# Designing a minibinder against a DDE-type integrase/transposase/recombinase from Bacilli

Target sequence: KKFKPGYSLSDHINRKNLIQTEPTKKNKVWSTDITYIPTQQGRDYLSTIMDRYTKKVIAWDLGKRMTVELVQKTLNKAIKSQDYPEAVILHSDQGSQYTSLEYEELLKYYGMTHSFSR

Starting binder: RLREIAGEFDPDDADSLRRVLKGLIAEFGPPVEGEMNAFIKQLDDSGPLSPDQLTNIFVAALKAVGRPMRALAQ

In silico complex, binder last:
């Protein structure tokens, strides 16, 4: 499959916070983050996606590494759980897992817009 | 061990969450015990909770473990 969204401007993503007011209904703005949890066996990473209107965790996953795969799996679960909503804004920090081309391609595939915190 | 404990969670089964919370106490000990017991009491005092409500509590519990464990790692 080919990826060529008109040119490589995706490499110049203007990473802005698009959330000016809180959403007024579900499936408009989702927040995602990773929390690490130290254990005696090493670190685990908890990836979550929460709907900013309902405040409900709509997807989560645990992994041993903070990878693009972990956050892609979490996003796929969230989309499926909400029956493939359109035009959702995803809000995240600027961690490399969220700014990777692979993650941005998945967002584009689902028709989502990426909002970033500072 | 955390993944194994967390893997027992079933959003359609409140008893699975109770098992997870007790497992977290057994695995991480006194630093998490008070907060995990508070979650257990919340479950015991509530009527039936939806899968979404159980999931929110589950994620809150995992995050609550992270706070004291990060402090101890310093």

All structures and binding effects described here are computed predictions, not measurements.

## Candidate 1

Problem: Binder L2, in helix 1, packs against target I37, T39 and D44. R70, in helix 4, contacts target Y36 and P38 and hydrogen-bonds to the Y36 backbone. What follows from L2Y with R70K?

Solution: Predicted affinity decreases sharply. Y2 keeps leucine's contacts and adds target L62, but K70 makes no stable contact. Losing arginine's hydrogen bond may matter, though neither replacement is tested alone.

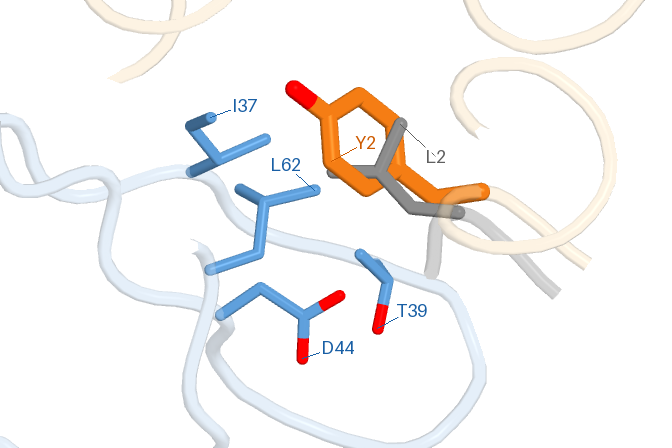
L2Y beside target I37, T39, D44 and L62, with the old side chain gray, the new one orange and target residues blue. These views use one predicted model apiece and draw its polar contacts as dashes; some don't hold up in repeat predictions, and the text doesn't count them.

## Candidate 2

Problem: In helix 4, binder K63 rests on target L46, while G66 only grazes target Y36, I37 and P38. How do K63H and G66A fare?

Solution: The pair is predicted to strengthen binding and becomes the working design. H63 retains L46, A66 packs against I37, and binder R70 gains a hydrogen bond to target T35. Alanine may fill a small gap and steady the helix, but its contribution cannot be separated from histidine's.

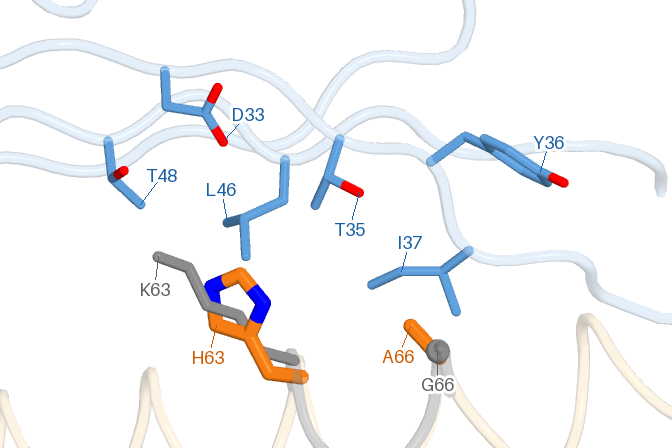
K63H and G66A near target T35, Y36, I37 and L46.

## Candidate 3

Problem: Binder R3 contacts target L62, G63 and K64 and forms a salt bridge with target D44. Binder V59 touches target V57 and W60, and M69 touches target P38. What do R3P, V59T and M69F do?

Solution: Together they are predicted to weaken binding greatly, and the binder cannot be placed reliably. Proline removes a charge and may disturb helix 1, while threonine makes a hydrophobic contact more polar. The cause remains unresolved.

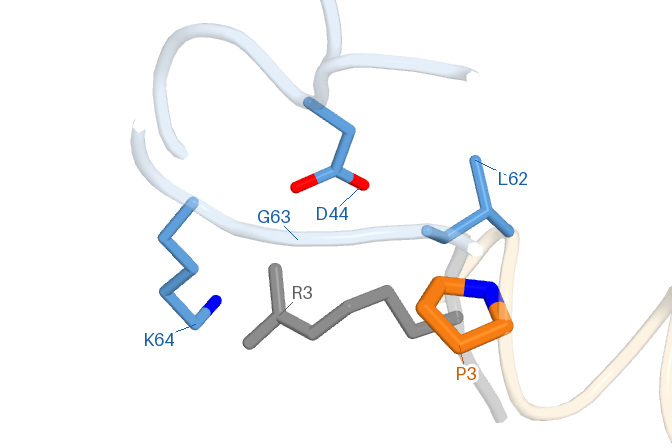
R3P with target D44, L62, G63 and K64.

## Candidate 4

Problem: Binder F58, in helix 4, lies against target W60, and H63 against target L46. What is the effect of F58L and H63Y?

Solution: Predicted affinity is essentially unchanged, so the working design stays. L58 still meets W60, and Y63 touches target T35 as well as L46. Both replacements may preserve enough packing, or their effects may cancel.

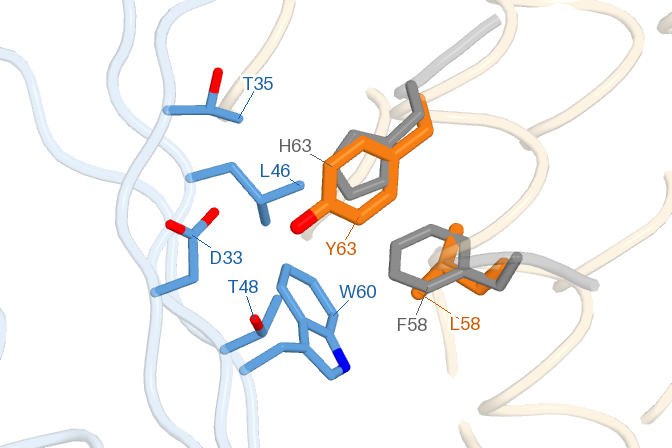
H63Y and F58L near target T35, L46 and W60.

## Candidate 5

Problem: Binder R1, in the terminal loop, contacts target Q41. F28, in helix 2, contacts target T39. How does the design respond to R1K and F28A?

Solution: A large decrease in affinity is predicted. K1 only brushes Q41, and A28 loses T39. Both side chains are smaller, so reduced packing at either site could be responsible.

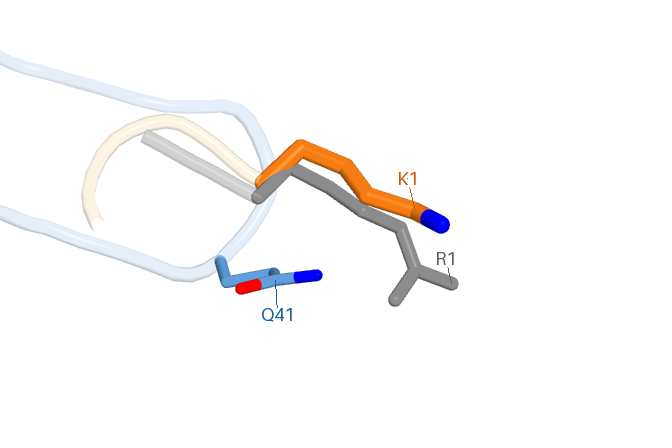
R1K beside target Q41.

## Candidate 6

Problem: Binder R70 hydrogen-bonds to target T35 and the Y36 backbone while lying against Y36 and P38. What happens with R70M?

Solution: This replacement is predicted to weaken binding. Methionine keeps the packing but makes neither hydrogen bond, suggesting that arginine's polar tip matters as well as its length.

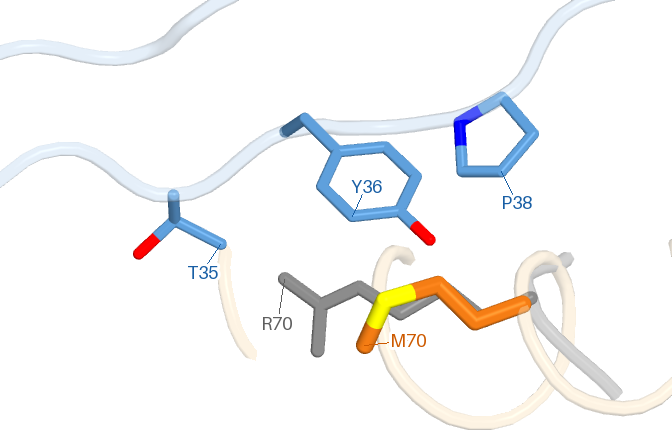
R70M with target T35, Y36 and P38.

## Candidate 7

Problem: Binder A6, in helix 1, lightly touches target W60 and L62. N56, in helix 4, hydrogen-bonds to the backbone of target K55 and V57. What do A6V and N56V bring?

Solution: Predicted affinity decreases steeply, and no dependable binding arrangement emerges. Valine cannot reproduce asparagine's side-chain hydrogen bonds and might also crowd position 6. Either could explain the loss.

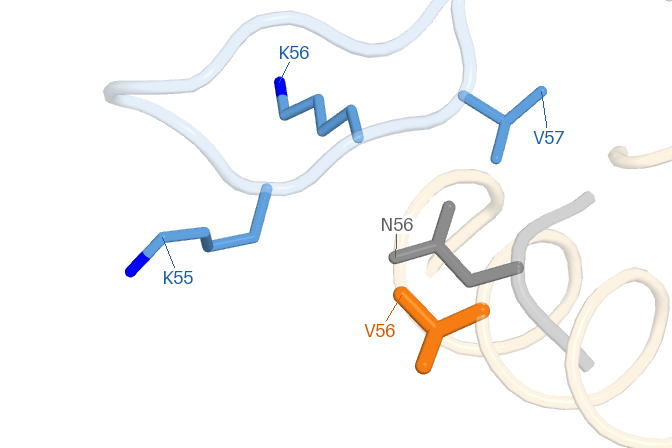
N56V near target K55, K56 and V57.

## Candidate 8

Problem: Binder T55, in helix 4, packs against target V57. How does T55E affect binding?

Solution: It is predicted to weaken binding severely. E55 touches and hydrogen-bonds to target W60 but leaves V57. The new bond probably cannot repay the lost packing and the cost of bringing a charge into a hydrophobic patch.

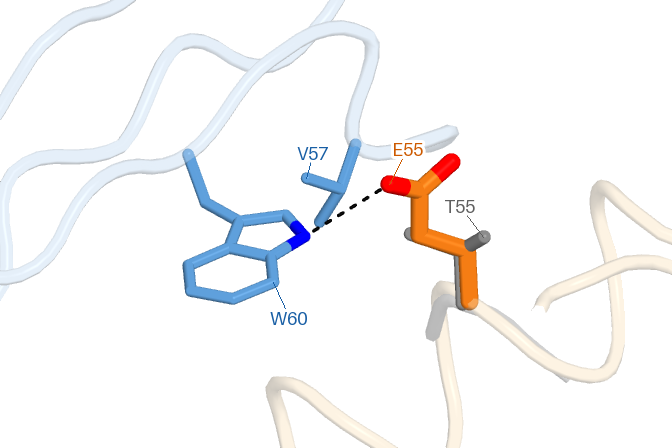
T55E beside target V57 and W60.

## Candidate 9

Problem: Binder R1 lies against target Q41. What does R1Y do?

Solution: Predicted affinity increases, and Y1 joins the working design. Its partner is still Q41. A flat ring may pack better against the glutamine than flexible arginine does, although the contacts alone do not explain the gain.

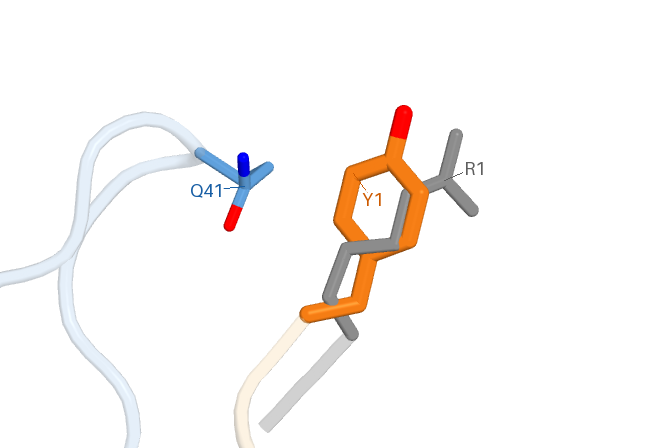
R1Y beside target Q41.

## Candidate 10

Problem: Binder M36, in helix 3, has no lasting contact with the target. What is the result of M36I?

Solution: Predicted binding stays about level, and the replacement is not kept. Isoleucine also makes no stable contact, as might be expected of a hydrophobic swap away from the interface.

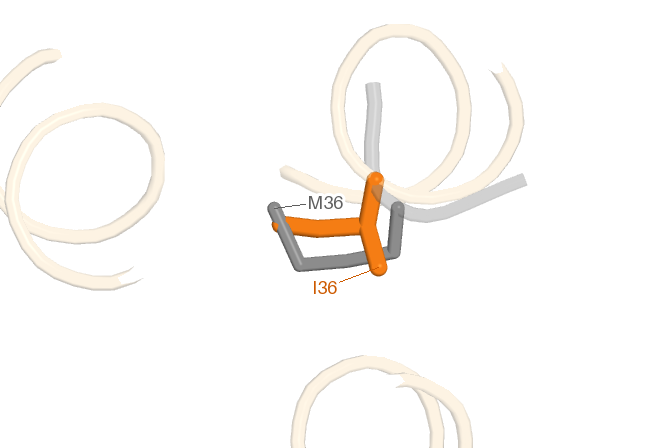
M36I, with no target residue close enough to show.

## Candidate 11

Problem: Binder A73, near the end of helix 4, makes no stable target contact. How does A73E fare?

Solution: Predicted affinity hardly moves, so the working design keeps alanine. E73 nevertheless hydrogen-bonds to target Y36, touches P38 and forms a salt bridge with R43. Competition from water may leave these polar contacts with little net value.

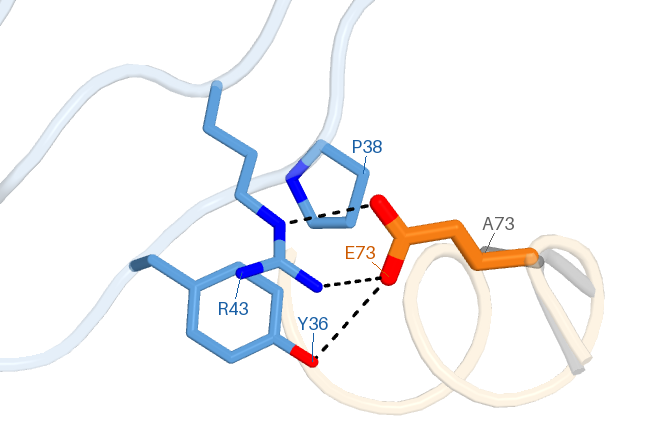
A73E with target Y36, P38 and R43.

## Candidate 12

Problem: Binder L62, in helix 4, packs against target L46. What follows from L62I?

Solution: The replacement is predicted to weaken binding. I62 retains L46 and adds target I37, but binder R70 loses its bond to target T35, and binder L2 leaves target T39. Isoleucine branches closer to the backbone and may shift how the helix sits.

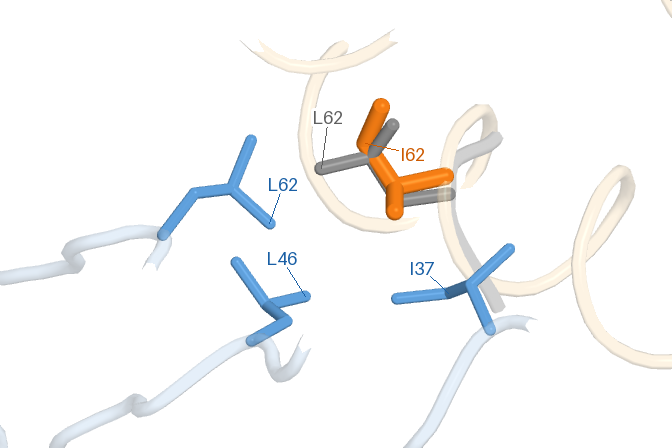
Binder L62I near target I37, L46 and L62.

## Candidate 13

Problem: Binder R3 spans target D44, L62, G63 and K64. Binder F58 meets target W60, and binder L62 meets target L46. What do R3H, F58M and L62I do together?

Solution: Predicted affinity decreases greatly. H3 keeps only target L62, losing the D44 salt bridge. M58 stays on W60, and I62 touches more of the target, yet binder L2 loses target I37 and T39. L62I is unfavorable alone, and the other replacements may add to its cost.

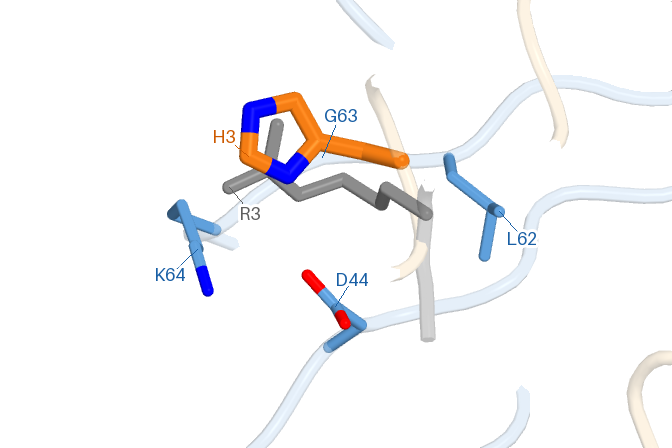
R3H with target D44, L62, G63 and K64.

## Candidate 14

Problem: Binder F58 contacts target W60, and M69 contacts target P38. What is the effect of F58Y with M69F?

Solution: The combination is predicted to weaken binding substantially. Both residues keep their partners, while contacts shift around binder Y1 and R3. The added hydroxyl or the bulkier ring at 69 may fit poorly, but the contacts do not settle which.

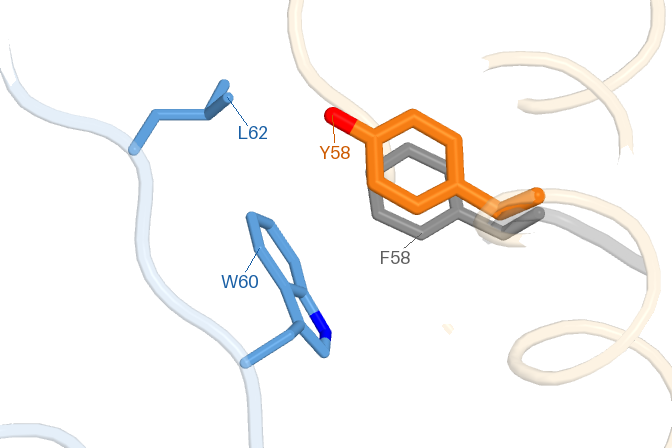
F58Y near target W60 and L62.

## Candidate 15

Problem: Binder F58 presents its ring to target W60. What happens with F58V?

Solution: A large drop in predicted affinity follows. V58 still touches W60, but binder R3 loses target L62 and K64. Since leucine is tolerated here alongside H63Y, the likely difficulty is valine's short, branched shape rather than the missing ring itself.

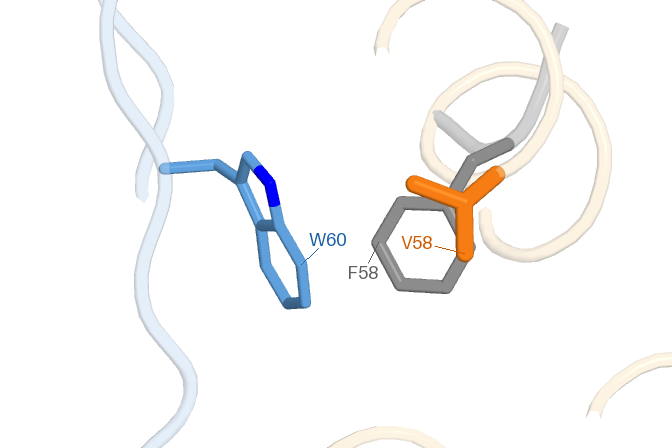
F58V beside target W60.

## Candidate 16

Problem: Binder G7 in helix 1, and P68 and A73 in helix 4, all lack stable target contacts. How do G7S, P68I and A73E fare?

Solution: The trio is predicted to strengthen binding and is carried forward. S7 and I68 stay off the target, while E73 again engages target Y36, P38 and R43. Binder L2 gains target L62, and A6 gains target W60. Because A73E alone changes little, replacing glycine and proline may help by steadying the helices, perhaps in concert with E73.

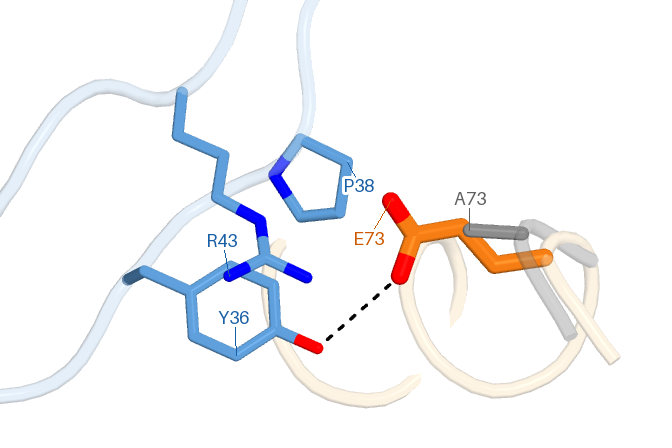
A73E alongside target Y36, P38 and R43.

## What this target wants from a binder

The best design is candidate 16, which carries R1Y, G7S, K63H, G66A, P68I and A73E. Its predicted affinity is far higher than the starting binder's, and its interface is modeled with confidence.

Final binder: YLREIASEFDPDDADSLRRVLKGLIAEFGPPVEGEMNAFIKQLDDSGPLSPDQLTNIFVAALHAVARIMRALEQ

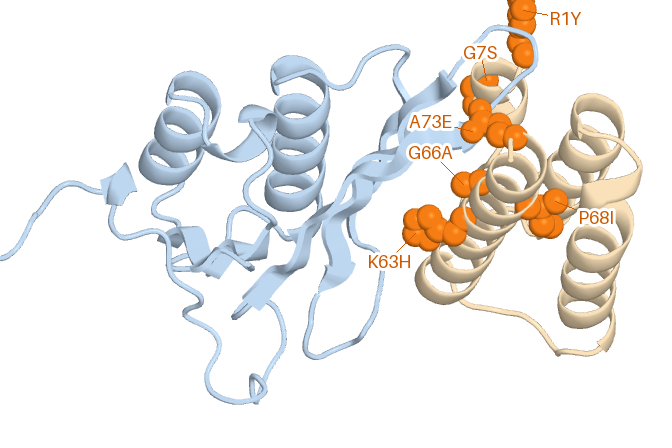
The final complex, with the target pale blue, the binder pale orange and side chains that differ from the start as orange spheres.

The predictions favor hydrophobic packing along helix 4: compact threonine at 55 against target V57, phenylalanine or possibly leucine at 58 against target W60, and leucine at 62 against target L46. They also favor arginine at 70, which hydrogen-bonds to target T35 and Y36, and tyrosine at 1 against target Q41.

Other positions are supported only by combined replacements. Binder L2, R3, A6 and F28 cover the target surface around T39, D44, W60 and L62. Binder V59, A66 and M69 supply nonpolar packing, and N56 hydrogen-bonds to the target backbone.

The predictions argue against glutamate at 55, valine at 58, isoleucine at 62 and methionine at 70. An extra hydrogen bond or salt bridge does not by itself ensure higher predicted affinity, so preserving the existing fit comes first.